Interviewer: The surface to be covered is a patch of strands and loops on a DUF427 domain-containing protein, and the binder is a nanobody.

The target sequence is: MPIARATIDDIVLAESPTWETVEGNVYFPPTAIQDKSLFVPTDLSTYCPWKGDAAYYSVVIGEKTIPNAAWYYPKPYDAASNIKDHVAFYTNKVNVSVEE

The starting binder is: QVQLVESGGGLVQAGGSLRLSCAASGSISRFDLMGWYRQAPGKQRELVAAIFRSGSTIYADSVKGRFTISRGNAKNTVYLQMNSLSVEDTAVYYCAAFIRVFDRSLGVKVYDDYWGQGTQVTVSS

The predicted pose of the binder on its target:
């Protein structure tokens, strides 16, 4: 059974047997987030013309802060409704893997 | 420096059709996608249809099967064919084009956007 996992060092940020893949990014359902206290909302917003406005989290582990490491779409357009509130991570900042 | 000019809007009776055109001042092949958006009074602007560089298309659920986006690269034009129009389709329709770029200050890829002035579509019952 495949499992998607997002980690920093040995800390699991998200883990789920279900996810969406859009434009090569793994989008974790909101229920897959292990410890929401590690995710700190930021003021960054970016616009995707077919997904809508993305909001961002920094990830904080101990005294380490990885700025704007994750994004999600709280109010996506219809074509991206399958990823509403799903969390994706920049893979140059967070290890994202799918284990078969 | 890209300018987008919409045309083809107007008044049409319910059940009718309109074809919107968006003429770009330069080559549209440089854009990662182009799209049509609409804004009705008191509502937020919403995506109607988009066409990617690859030719793939997406549509809002409310227009699927009735609207078709297409492009004619030789004329630097994108079209929106709107069939089976209803009063709920009344809005200002905007053409937009997007290029994905790296924003050095943010450290992420964002979209540069170019927008037309809009063309009114009014559907009468």
């Amino acid at each position: 059974m495949p499992i998607a996992r997002a980690t920093i060092d040995d800390i699991v940020l998200a883990e789920s047997p279900t996810w969406e893949t859009v434009e090569g990014n793994v989008y974790f359902p909101p229920t897959a987030i292990q410890d929401k206290s590690l995710f700190v909302p930021t003021d960054l917003s970016t616009y995707c013309p077919w997904k809508g406005d993305a909001a961002y989290y920094s990830v904080v582990i101990g005294e380490k802060t990885i700025p704007n490491a994750a994004w999600y779409y709280p109010k996506p357009y219809d074509a991206a409704s399958n990823i509403k509130d799903h969390v994706a991570f920049y893979t140059n900042k967070v290890n994202v893997s799918v284990e078969e | 420096q890209v300018q987008l000019v919409e045309s083809g809007g107007g008044l049409v009776q319910a059940g009718g059709s309109l074809r919107l055109s968006c003429a770009a001042s330069g080559s549209i092949s440089r854009f990662d996608l182009m799209g049509w958006y609409r804004q009705a009074p008191g509502k937020q602007r919403e995506l109607v249809a988009a066409i990617f560089r690859s030719g793939s298309t997406i549509y809002a659920d409310s227009v699927k099967g009735r609207f078709t986006i297409s492009r004619g690269n030789a004329k630097n034009t994108v079209y929106l064919q709107m069939n089976s129009l209803s009063v709920e389709d009344t809005a200002v329709y905007y053409c937009a084009a997007f290029i994905r770029v790296f924003d050095r200050s943010l450290g992420v890829k964002v979209y540069d956007d170019y927008w037309g002035q809009g063309t009114q579509v009014t559907v009468s019952s």

How do they meet?

Designer: Binder Leu33, Phe98 and Tyr111 gather around target Pro49, whose backbone hydrogen-bonds to binder Tyr37. Binder Leu47, Phe52 and Ile58 surround target Trp50, while the CDR3 loop also reaches target Leu44, Thr46 and Tyr90. Numbering is sequential along each chain, not by an antibody scheme. All structures and binding outcomes here are computed, not measured.

Interviewer: How do L33D and V110Y together alter recognition of the target?

Designer: Predicted recognition worsens greatly. In the template, our best design so far, Leu33 in CDR1 rests on target Pro49, and Val110 in CDR3 on target Thr46. The variant has no reliable pose. Burying a charge against proline is plausibly costly, but the two replacements cannot be judged separately.

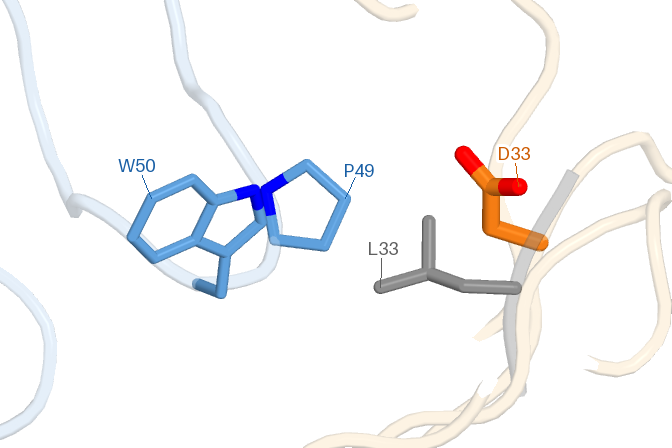
L33D near target Pro49 and Trp50, with the old side chain gray, the new one orange and target residues blue. These views use one predicted model apiece and draw its polar contacts as dashes; only those that persist from model to model count as bonds in the text.

Interviewer: Up, down or flat: how does I58V with K109P affect binding?

Designer: Up, in the prediction, and this becomes the template. Val58 in CDR2 keeps isoleucine's contacts with target Trp50 and Ala79. In CDR3, Lys109 has no steady partner, whereas Pro109 lies against target Tyr90, and binder Val108 gains target Leu44. Proline may stiffen the loop helpfully, though either replacement could supply the gain.

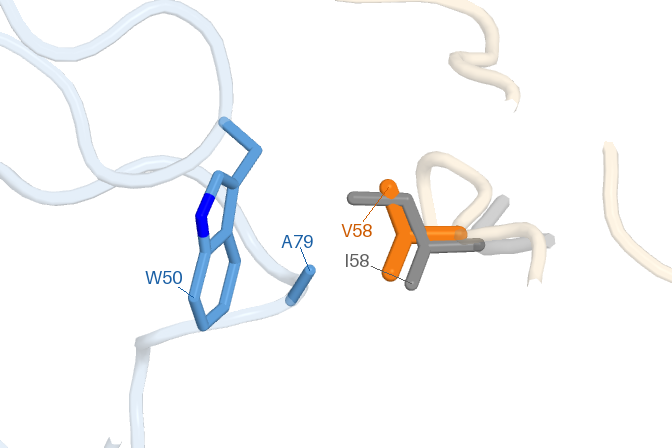
I58V beside target Trp50 and Ala79.

Interviewer: Weaker or stronger: the binder with F98R?

Designer: Much weaker, as modelled. Phe98 in CDR3 sits against target Tyr47 and Pro49, and with arginine the binder cannot be placed with confidence. A flexible, charged chain probably substitutes poorly for a ring lying against other rings.

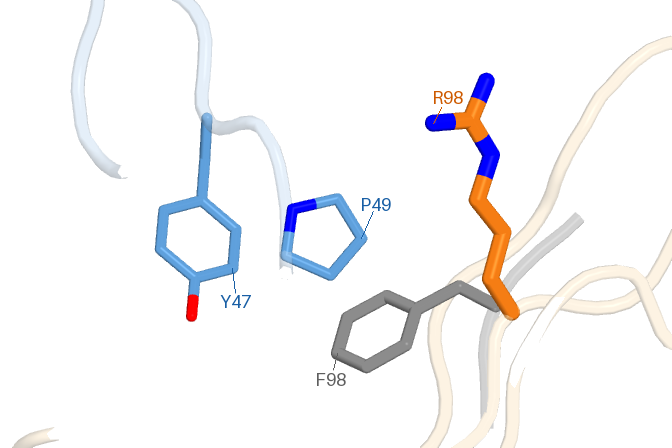
F98R laid onto the template's pose, near target Tyr47 and Pro49.

Interviewer: What does V58W do to recognition?

Designer: It is predicted to worsen sharply. Val58 touches target Trp50 and Ala79, but tryptophan keeps only Ala79. Binder Leu33 also loses target Pro49, binder Leu47 loses target Tyr77, and binder Asp61 loses its backbone hydrogen bond to target Asp78. The bulky ring seems to push the binder out of position.

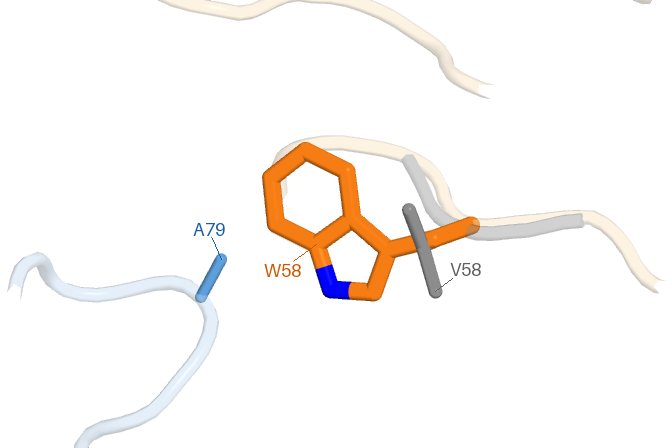
V58W near target Ala79, with the old binder laid onto the new pose.

Interviewer: Does binding go up, down or stay flat with F98M?

Designer: Far down, by prediction. Where phenylalanine fits against target Tyr47 and Pro49, methionine yields no dependable complex. Since methionine is also nonpolar, hydrophobicity alone appears insufficient, and the flat ring probably matters.

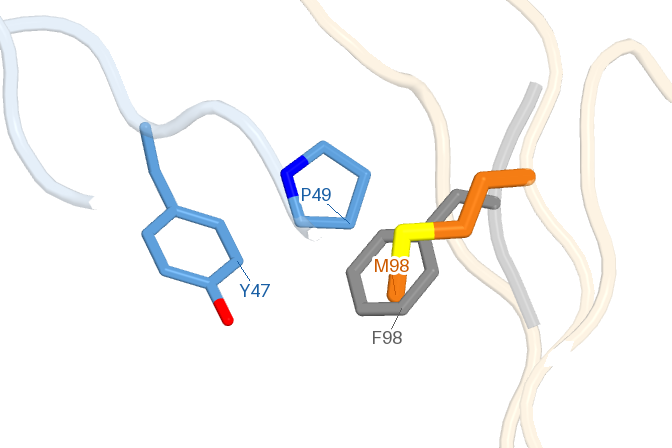
F98M beside target Tyr47 and Pro49.

Interviewer: Is the binder weaker or stronger with L33F and F52M?

Designer: It is expected to be far weaker. Phe33 touches target Pro49 and Trp50, as Leu33 does in the current template, and Met52 in CDR2 keeps phenylalanine's contact with that tryptophan. However, the backbone hydrogen bond between binder Asp61 and target Asp78 disappears. The new shapes may shift the fit, but neither replacement can be singled out.

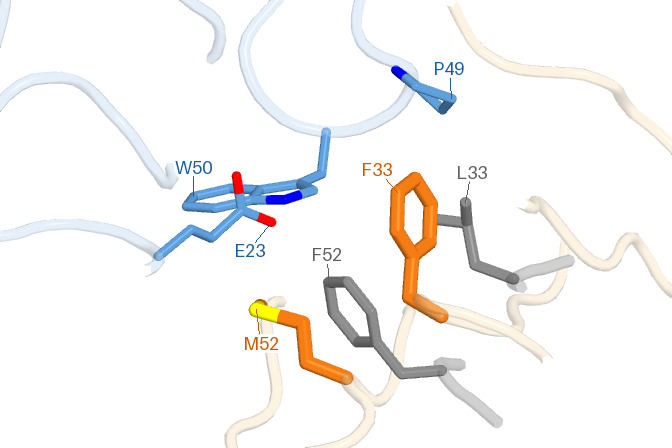
L33F and F52M with target Glu23, Pro49 and Trp50.

Interviewer: How does recognition respond to F98N plus G107D?

Designer: Computed recognition is much worse. Phe98's ring against target Tyr47 and Pro49 gives way to a small polar amide, while Gly107 in CDR3 has no steady contact to lose. No trustworthy pose emerges. The earlier replacements at 98 make asparagine the likelier cause, though this pair cannot establish that.

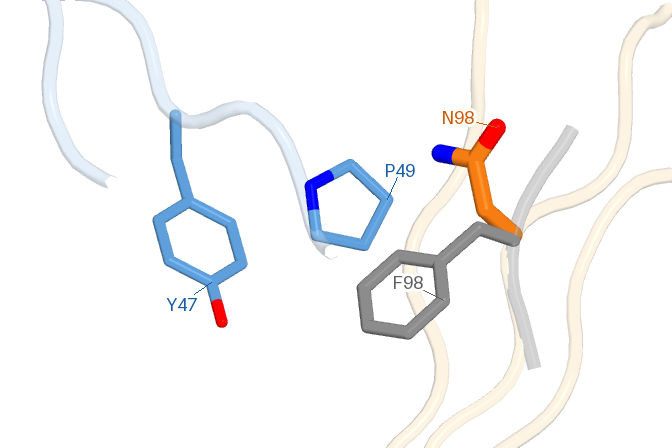
F98N laid onto the template's pose, near target Tyr47 and Pro49.

Interviewer: Up, down or flat for V108I?

Designer: About flat in the prediction, so the template keeps valine. Val108 in CDR3 touches target Leu44 and Tyr90. Isoleucine keeps Tyr90 and trades Leu44 for target Tyr56, apparently an even exchange of nonpolar contact.

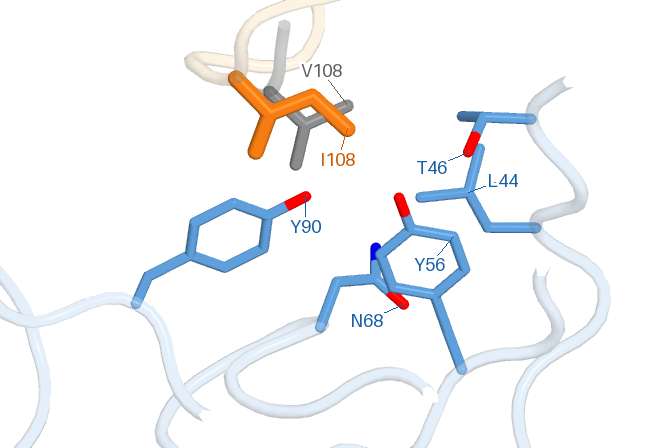
V108I among target Leu44, Thr46, Tyr56, Asn68 and Tyr90.

Interviewer: Weaker or stronger with L106W and G107D?

Designer: Weaker, as modelled. Trp106 in CDR3 rests on target Leu44 as leucine does, and Asp107 only grazes target Lys93. Binder Tyr37 gains target Tyr77, but binder Leu33 and Val58 lose target Trp50 and Ala79, respectively. The pair seems to disturb the fit across the interface.

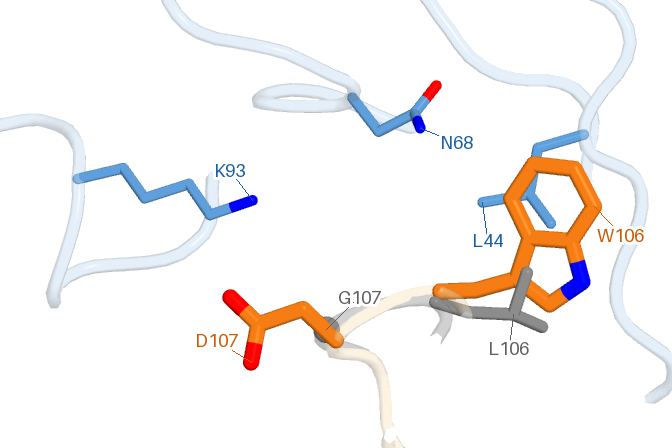
L106W and G107D with target Leu44, Asn68 and Lys93.

Interviewer: How does L33W alter recognition?

Designer: Predicted recognition worsens severely. Leucine fits against target Pro49 and Trp50, whereas tryptophan leaves the binder without a convincing placement. Together with the variant containing Phe33, this suggests there is little room for an aromatic ring.

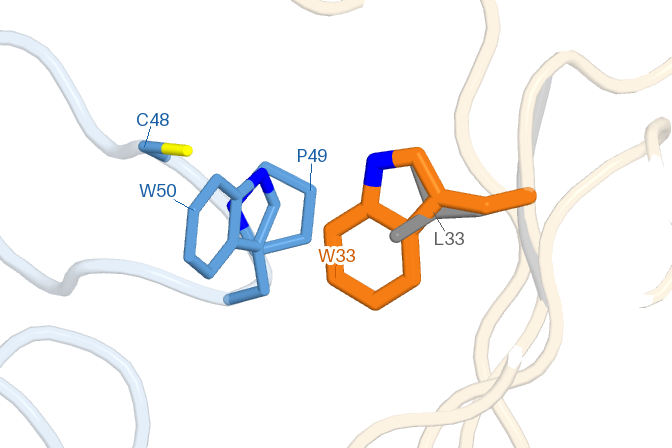
L33W laid onto the template's pose, near target Cys48, Pro49 and Trp50.

Interviewer: Which way does binding move with F52W and Y59T?

Designer: Down, by prediction. Both CDR2 positions keep their partners: residue 52 lies on target Trp50, and residue 59 just brushes target Ala79. Binder Tyr37 gains target Tyr77, while binder Leu33 loses target Trp50. These small shifts do not clearly explain the decline.

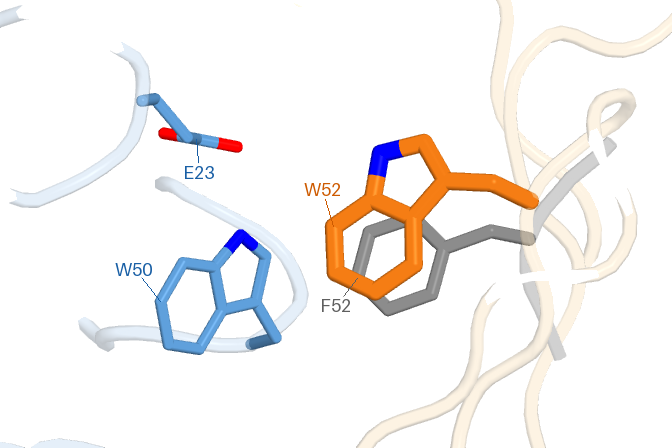
F52W beside target Glu23 and Trp50.

Interviewer: Weaker or stronger: G107D alone?

Designer: Stronger in the prediction, and it joins the template. Where glycine has no lasting contact, aspartate forms a salt bridge with target Lys93, the likely source of the gain. This suggests that Asn98 and Trp106 are the liabilities in the earlier pairs: a useful replacement can be masked by its companion.

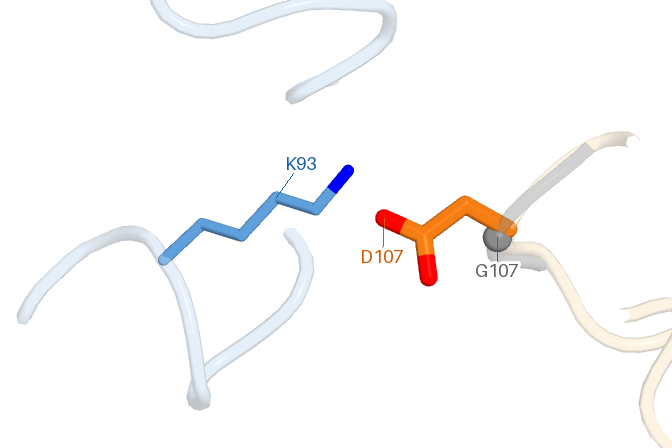
G107D beside target Lys93.

Interviewer: Does V110I change how the binder recognises the target?

Designer: Modelled recognition is essentially unchanged, so valine stays. Val110 only skims target Thr46 in this template, and the longer isoleucine rests against it more fully. Extra contact with this small, partly polar residue apparently adds little.

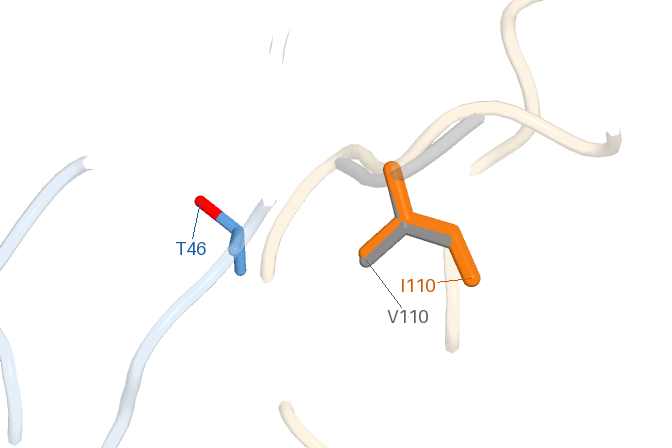
V110I beside target Thr46.

Interviewer: Up, down or flat with L106F?

Designer: Predicted binding goes far down. Phenylalanine keeps leucine's contact with target Leu44, yet binder Leu33 loses target Trp50 and binder Val58 loses target Ala79. The same losses accompany Trp106, suggesting that an aromatic ring here tilts the binder.

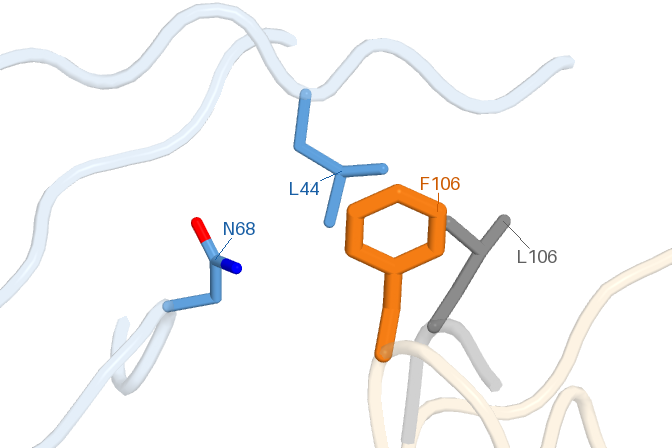
L106F beside target Leu44 and Asn68.

Interviewer: Is the variant with L33I and D112K weaker or stronger?

Designer: Stronger, as computed, and both replacements enter the template. Ile33 keeps target Pro49 but gives up leucine's contact with target Trp50. Position 112 in CDR3 has no steady target partner as either aspartate or lysine. The contacts do not explain the gain, and neither replacement can take the credit alone.

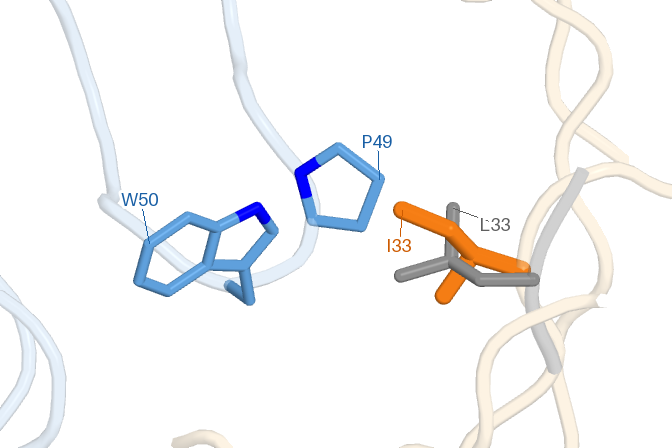
L33I beside target Pro49 and Trp50.

Interviewer: How does F98Y alter recognition?

Designer: It is predicted to worsen. Tyrosine retains phenylalanine's contacts with target Tyr47 and Pro49, and the setback is smaller than with the nonaromatic replacements. The ring probably preserves the fit, while its added hydroxyl may be crowded or costly to bury.

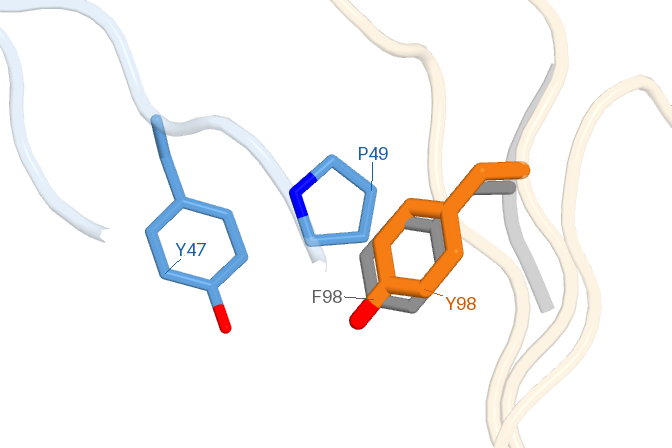
F98Y beside target Tyr47 and Pro49.

Interviewer: Which design is best overall?

Designer: The one carrying L33I, I58V, G107D, K109P and D112K. It is predicted to bind far better than the starting binder, with a confidently modelled interface.

Its sequence is: QVQLVESGGGLVQAGGSLRLSCAASGSISRFDIMGWYRQAPGKQRELVAAIFRSGSTVYADSVKGRFTISRGNAKNTVYLQMNSLSVEDTAVYYCAAFIRVFDRSLDVPVYKDYWGQGTQVTVSS

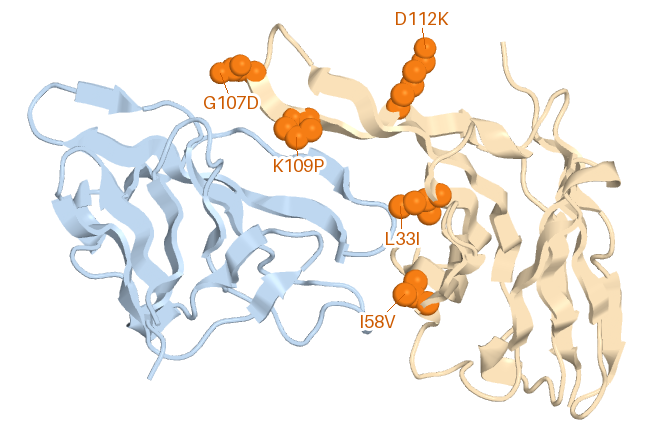
The whole final complex, with the target pale blue, the binder pale orange and side chains that differ from the start as orange spheres.

Interviewer: What does this target want from a binder?

Designer: The predictions favor closely fitted nonpolar side chains around target Pro49 and Trp50. On the binder, that means phenylalanine at 98, a branched aliphatic residue at 33, and Leu47, Phe52 and Tyr111 retained, with a compact Val58 against target Ala79. Binder Tyr37 and Asp61 supply hydrogen bonds, though no variant replaces them.

Along CDR3, they favor Leu106 and Val108 against target Leu44, Pro109 against target Tyr90, and Asp107 paired with target Lys93. Valine and isoleucine serve about equally at binder positions 108 and 110.

They disfavor replacing Phe98, even with tyrosine, and adding aromatic bulk at binder positions 33, 58 or 106. A charge at 33 and changes to Phe52 also look unfavorable, although that evidence comes only from paired replacements.